Interviewer: The target is a G-protein coupled receptors family 2 profile 1 domain-containing protein from Biomphalaria glabrata.

Target sequence: ELIQILVAAAMTQVERIVHSMTVEQREKREQAILACTKAVYDIDPNEIFCNMTIDISCWPPTRANSTVAIQCFEHDGTNPKHKARRHCSENGIWSRIDFTDCFIEDPVVDPVM

Starting minibinder: MDFFETIKLEFDEAMSKADSPAARNAVMEEVLSYLLSKREEVRQSPDKDSPAGRQLTREVTHAQFYVVAAPN

The predicted pose of the binder on its target:
């Protein structure tokens, strides 16, 4: 019961953010999730790895002791040219998602030209 | 201290004091509700496309995602 309450609350919070997205942003998110779920992964099921999870983004199954990076989702103020990162611990436990790079603008390059 | 850093500090402190699943959820709901209201305020501002307005938009959205990020 408590676990179901926590899961429902987490999904509600993600859903509130998703509902604040534009139609175009939601469509891009849905296509990225679909691509992630349909991909074939080279993961040895006998080794320790983090399972695929889906929240605002889809995080692919990832070997223990490694970091995966995925394209930043599109939302107000994000930079889709950058990547969000997440680490899978040696024990197969996901870290907190690191969105820091998603909120950094690209430097201005050669504006005079 | 910028807006994101202020929210992060307050959120992390409140979460560290939350000693039950219900208390943790209440903190997340309260902060997210404030951030969603704040983002709508910024979207309606005539200054939203200024450098300061764009920076605030980034920081509010960043804070929203910090709140909903999966725990370690």
């Amino acid at each position: 019961e408590l676990i179901q309450i926590l899961v429902a609350a987490a999904m509600t919070q993600v859903e509130r953010i998703v509902h604040s997205m534009t139609v175009e942003q939601r469509e891009k998110r849905e296509q990225a999730i679909l691509a992630c779920t349909k991909a074939v992964y080279d993961i040895d099921p006998n080794e320790i790895f983090c399972n695929m999870t889906i929240d605002i983004s889809c995080w692919p199954p990832t070997r223990a002791n490694s970091t995966v990076a995925i394209q930043c989702f599109e939302h107000d103020g994000t930079n889709p040219k950058h990547k969000a990162r997440r680490h899978c611990s040696e024990n197969g436990i996901w870290s907190r998602i690191d969105f820091t790079d998603c909120f950094i603008e690209d430097p201005v390059v050669d504006p005079v030209m | 201290m910028d807006f994101f850093e202020t929210i992060k500090l307050e959120f992390d402190e409140a979460m560290s004091k939350a000693d039950s699943p219900a208390a943790r959820n209440a903190v997340m709901e309260e902060v997210l509700s404030y951030l969603l209201s704040k983002r709508e305020e910024v979207r309606q501002s005539p200054d939203k496309d200024s450098p300061a307005g764009r920076q605030l938009t980034r920081e509010v959205t960043h804070a929203q995602f910090y709140v909903v990020a999966a725990p370690n």

Designer: Every structure and binding effect here is computed, and none is measured.

Interviewer: The first step is T61→N. The binder's threonine, on helix 3, sits against target H75, D76 and F103 and hydrogen-bonds to the D76 backbone. What happens?

Designer: Predicted affinity falls sharply, and the complex cannot be modelled reliably. Threonine's compact, branched shape probably matters alongside its polarity. The starting design remains the parent, the best so far, on which each substitution is made.

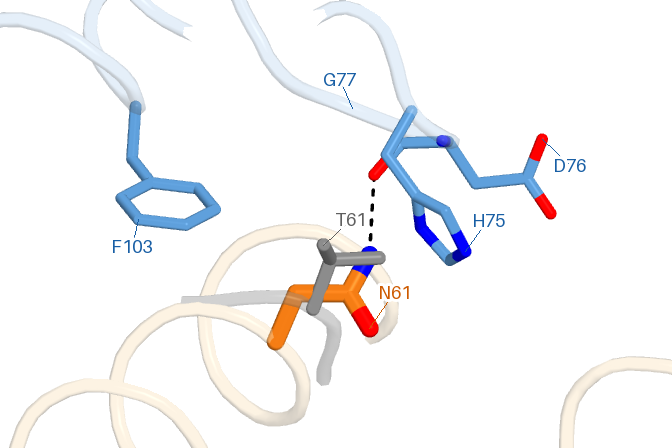
T61→N, with the old side chain gray, the new one orange, and target H75, D76, G77 and F103 blue. The close-ups each come from a single predicted structure, whose polar contacts are dashed; some don't hold up in repeat predictions, and the text doesn't count them.

Interviewer: What about R58→H? This helix 3 arginine touches target G77 and forms a salt bridge with E105.

Designer: It is a poorer predicted binder, with an uncertain placement. Histidine is shorter and mostly neutral, so it probably cannot maintain the bridge.

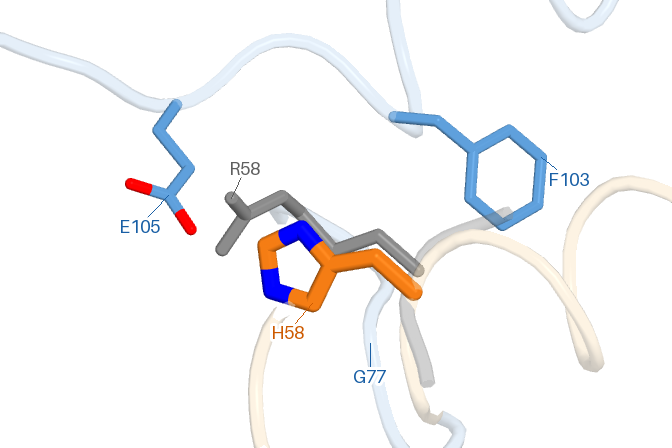
R58→H beside target G77, F103 and E105.

Interviewer: On helix 2, L32→Q replaces a leucine resting against target Q13 and I17.

Designer: Predicted affinity is about the same, so the parent stays. Glutamine hydrogen-bonds to Q13 but leaves I17, and binder N25 and R39 each lose a hydrogen bond. The gains and losses may cancel.

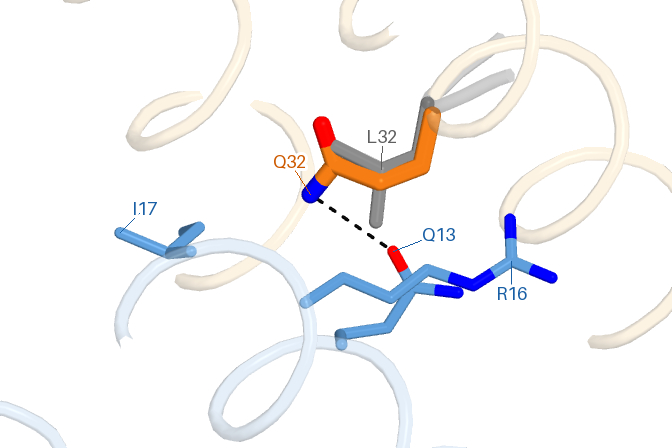
L32→Q with target Q13, R16 and I17.

Interviewer: E29→D shortens a helix 2 glutamate that touches target Q13 and pairs with the charge of R16.

Designer: This variant is predicted to bind more tightly and becomes the parent. Aspartate trades the R16 bridge for a hydrogen bond to Q13, while binder R54 gains a bridge to target E105. The shorter side chain may be easier to hold in place.

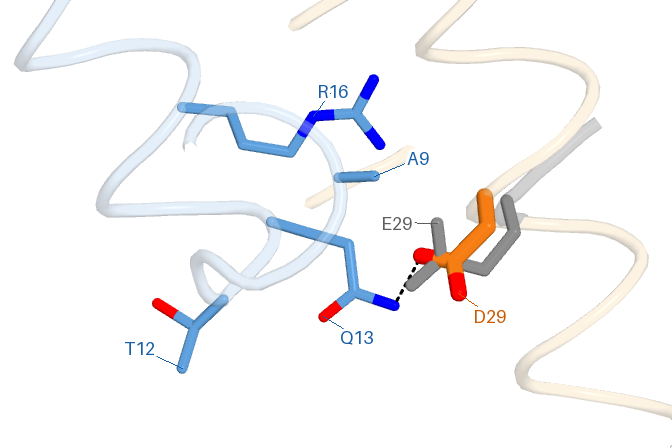
E29→D near target A9, T12, Q13 and R16.

Interviewer: A turn along the helix, serine hydrogen-bonds to target R16. How does S33→W fare?

Designer: It is predicted to bind far more weakly, and no dependable arrangement emerges. Tryptophan removes the hydroxyl and probably adds more bulk than the site can take.

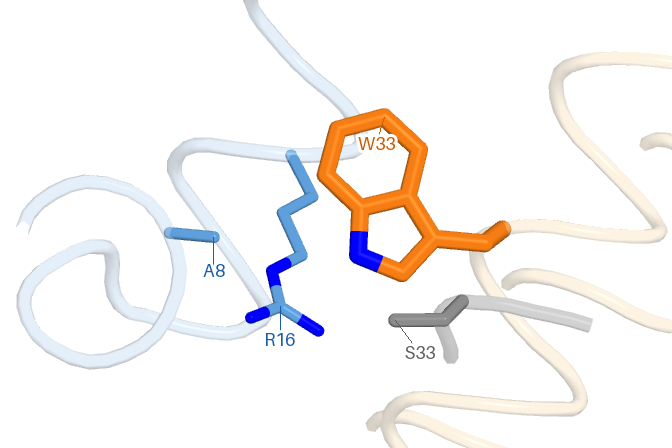
S33→W with target A8 and R16.

Interviewer: V68→I enlarges a helix 3 valine lying against target Q13 and I17.

Designer: Predicted binding hardly changes, and valine stays. Isoleucine also reaches target V14 and I56, but binder F65 loses its own contact with I56, so the packing may simply be redistributed.

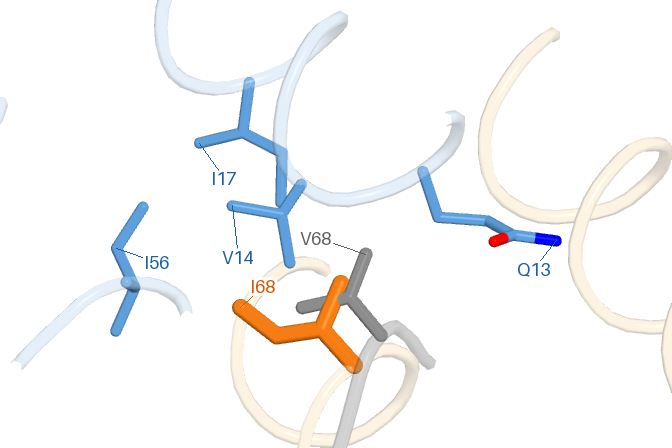
V68→I among target Q13, V14, I17 and I56.

Interviewer: And Q64→N? In the parent, this helix 3 glutamine leans on target I17.

Designer: Predicted affinity drops steeply. Asparagine still touches I17. Elsewhere, binder R39 replaces R43 in bonding to the target's S20 backbone, and binder R54 loses its bridge, but these shifts don't explain so large a fall.

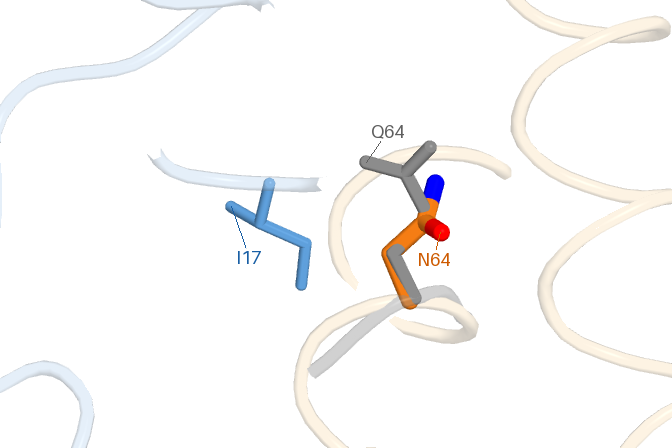
Q64→N next to target I17.

Interviewer: R58→L replaces the arginine that now touches target G77 and F103 while bridging to E105.

Designer: The result is a poorer predicted binder. Leucine keeps only F103, and new contacts from binder A69 don't compensate. Taken with the histidine result, this suggests that the position favors a long, positive side chain.

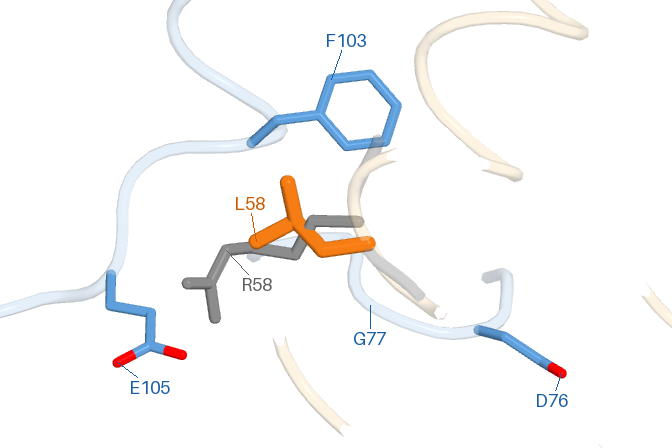
R58→L with target D76, G77, F103 and E105.

Interviewer: What does V68→R do, where valine meets target Q13 and I17?

Designer: It is predicted to bind much more weakly, with no trustworthy model of its contacts. A likely reason is the cost of burying a charge among largely nonpolar residues.

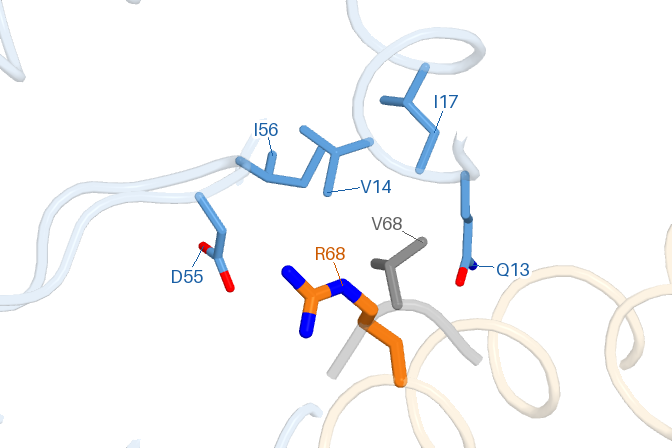
V68→R amid target Q13, V14, I17, D55 and I56.

Interviewer: And V68→Y, replacing the same valine against Q13 and I17?

Designer: Predicted affinity holds level, leaving the parent in place. Tyrosine extends to target V14, I56 and F99, while binder M28 and L32 lose some packing. There seems to be room for a ring, so size alone is unlikely to explain the arginine result.

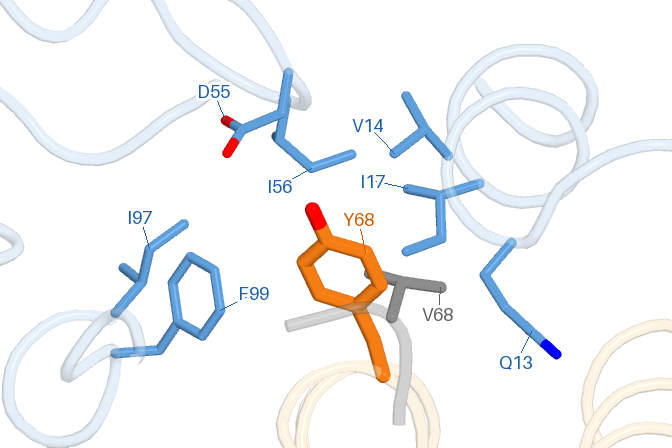
V68→Y with target Q13, V14, I17, D55, I56, I97 and F99.

Interviewer: S33→V again changes the serine that hydrogen-bonds to target R16.

Designer: Predicted affinity falls, though less than with tryptophan. Valine only grazes R16, and binder L32 slips off target I17. Both replacements lack the hydroxyl, which suggests that its bond is useful.

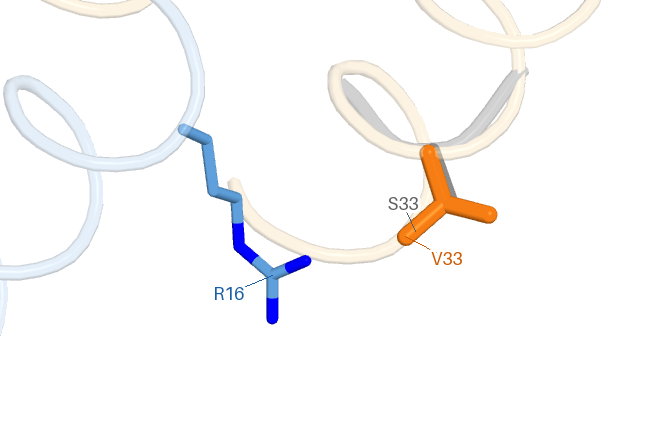
S33→V near target R16, with the old binder superimposed on the new pose.

Interviewer: How about R43→N? This helix 2 arginine bonds to the target's S20 backbone and forms a salt bridge with D76.

Designer: The variant is predicted to bind more weakly. Asparagine makes no lasting contact with the target, presumably because it lacks both the reach and the charge.

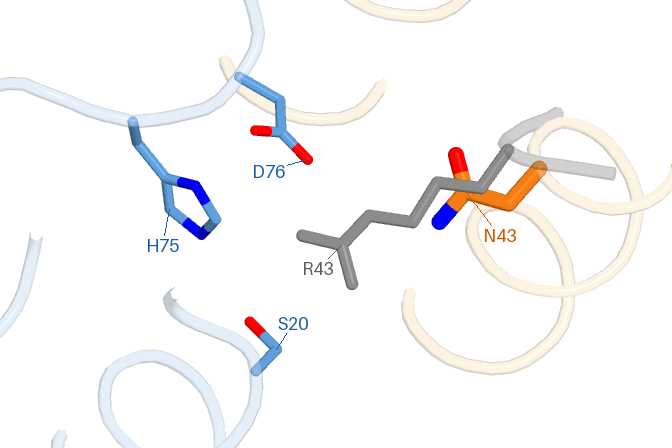
R43→N with target S20, H75 and D76.

Interviewer: M28→H swaps a helix 2 methionine that rests on target Q13.

Designer: It is an equally good predicted binder, near enough, and isn't carried forward. Histidine keeps the contact and adds a hydrogen bond to Q13, perhaps offset by binder L32 losing target I17.

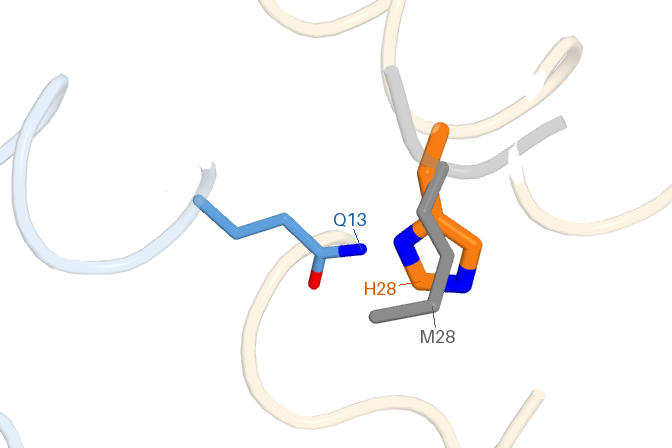
M28→H beside target Q13.

Interviewer: T61→R replaces the threonine that sits against target H75 and F103 and bonds to the D76 backbone.

Designer: That gives a far poorer predicted binder, whose position on the target is unresolved. Since asparagine and arginine both fare badly, I infer a snug site suited to threonine's hydroxyl and methyl groups.

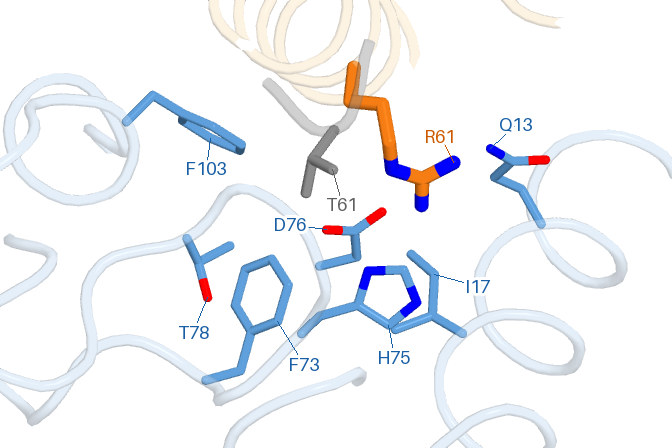
T61→R among target Q13, I17, F73, H75, D76, T78 and F103.

Interviewer: In F65→W, the old ring on helix 3 contacts target I17, I56, F73, H75 and F99. What follows?

Designer: Predicted affinity rises greatly, making this the parent. Tryptophan gives up I17, keeps the others, reaches target T78, C102 and F103, and hydrogen-bonds to H75. The larger ring probably fills this aromatic pocket more completely, while its NH offers a donor that phenylalanine lacks.

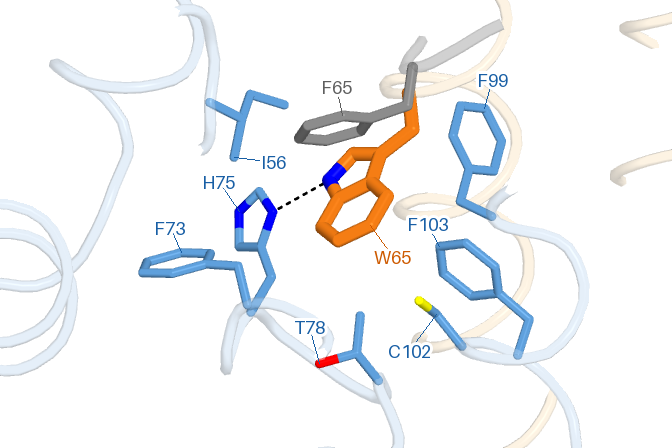
F65→W with target I56, F73, H75, T78, F99, C102 and F103.

Interviewer: A69→D changes a helix 3 alanine that now touches target F99.

Designer: It is predicted to bind more tightly and is carried forward. Aspartate retains F99, forms a salt bridge with target R96 and hydrogen-bonds to the I97 backbone, while its own backbone bonds to R96. These polar partners probably repay the cost of bringing a charge into the interface.

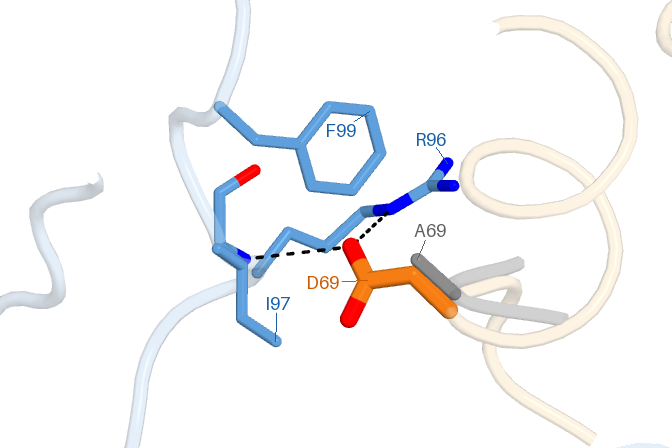
A69→D beside target R96, I97 and F99.

Interviewer: And R39→Q? In this parent, the helix 2 arginine lies against target D76 in a salt bridge.

Designer: Predicted affinity is essentially unchanged, so arginine stays. Glutamine hydrogen-bonds to target S20, while binder R43 regains its bond to the S20 backbone and R54 its bridge to target E105. The polar network seems able to rearrange.

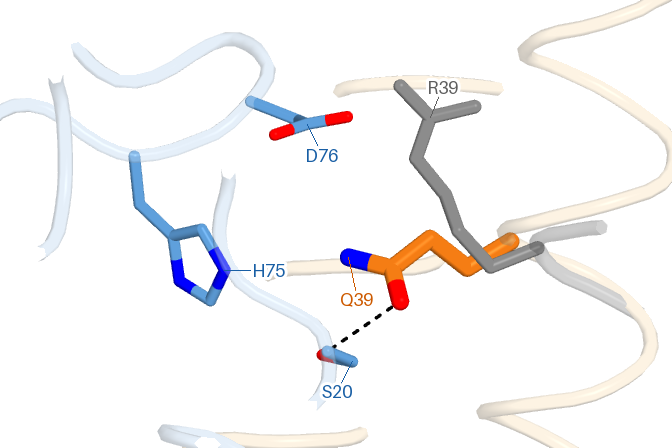
R39→Q with target S20, H75 and D76.

Interviewer: Which design is best overall?

Designer: The one carrying E29→D/F65→W/A69→D. It is predicted to bind far more tightly than the start, and its interface is modelled with confidence.

Its sequence: MDFFETIKLEFDEAMSKADSPAARNAVMDEVLSYLLSKREEVRQSPDKDSPAGRQLTREVTHAQWYVVDAPN

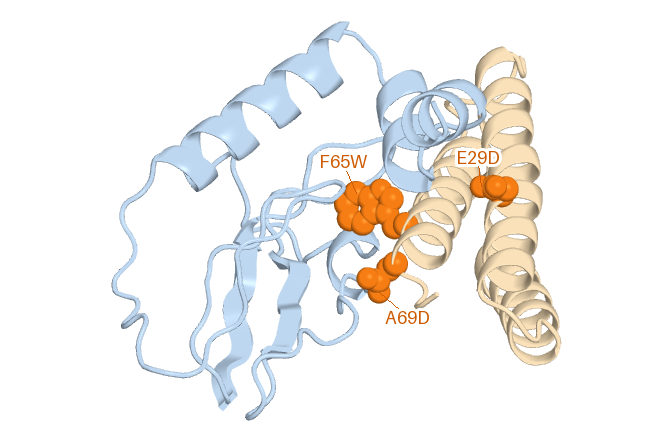
The whole final complex, with the target pale blue, the binder pale orange and the side chains of E29→D/F65→W/A69→D as orange spheres.

Interviewer: What does this target want from a binder?

Designer: On binder helix 3, the predictions favor tryptophan at 65, in the pocket around target F73, H75 and F99, and threonine at 61, against the target's D76 backbone. They also favor aspartate at 69, facing target R96, and arginine at 58, although its bridge to target E105 is absent from the final model. Glutamine is preferred to asparagine at 64, for unclear reasons.

On helix 2, they favor aspartate at 29, which in the final model engages both target Q13 and R16. Serine at 33 also bonds to R16, and arginine at 43 pairs with target D76.

Binder positions 28, 32 and 39 tolerate the polar substitutions tried, and 68 accepts larger uncharged side chains, though the extra contacts bring no predicted gain. The predictions argue against arginine at 68, bulk in place of serine at 33, replacing threonine at 61, and shortening the side chains at 43, 58 or 64.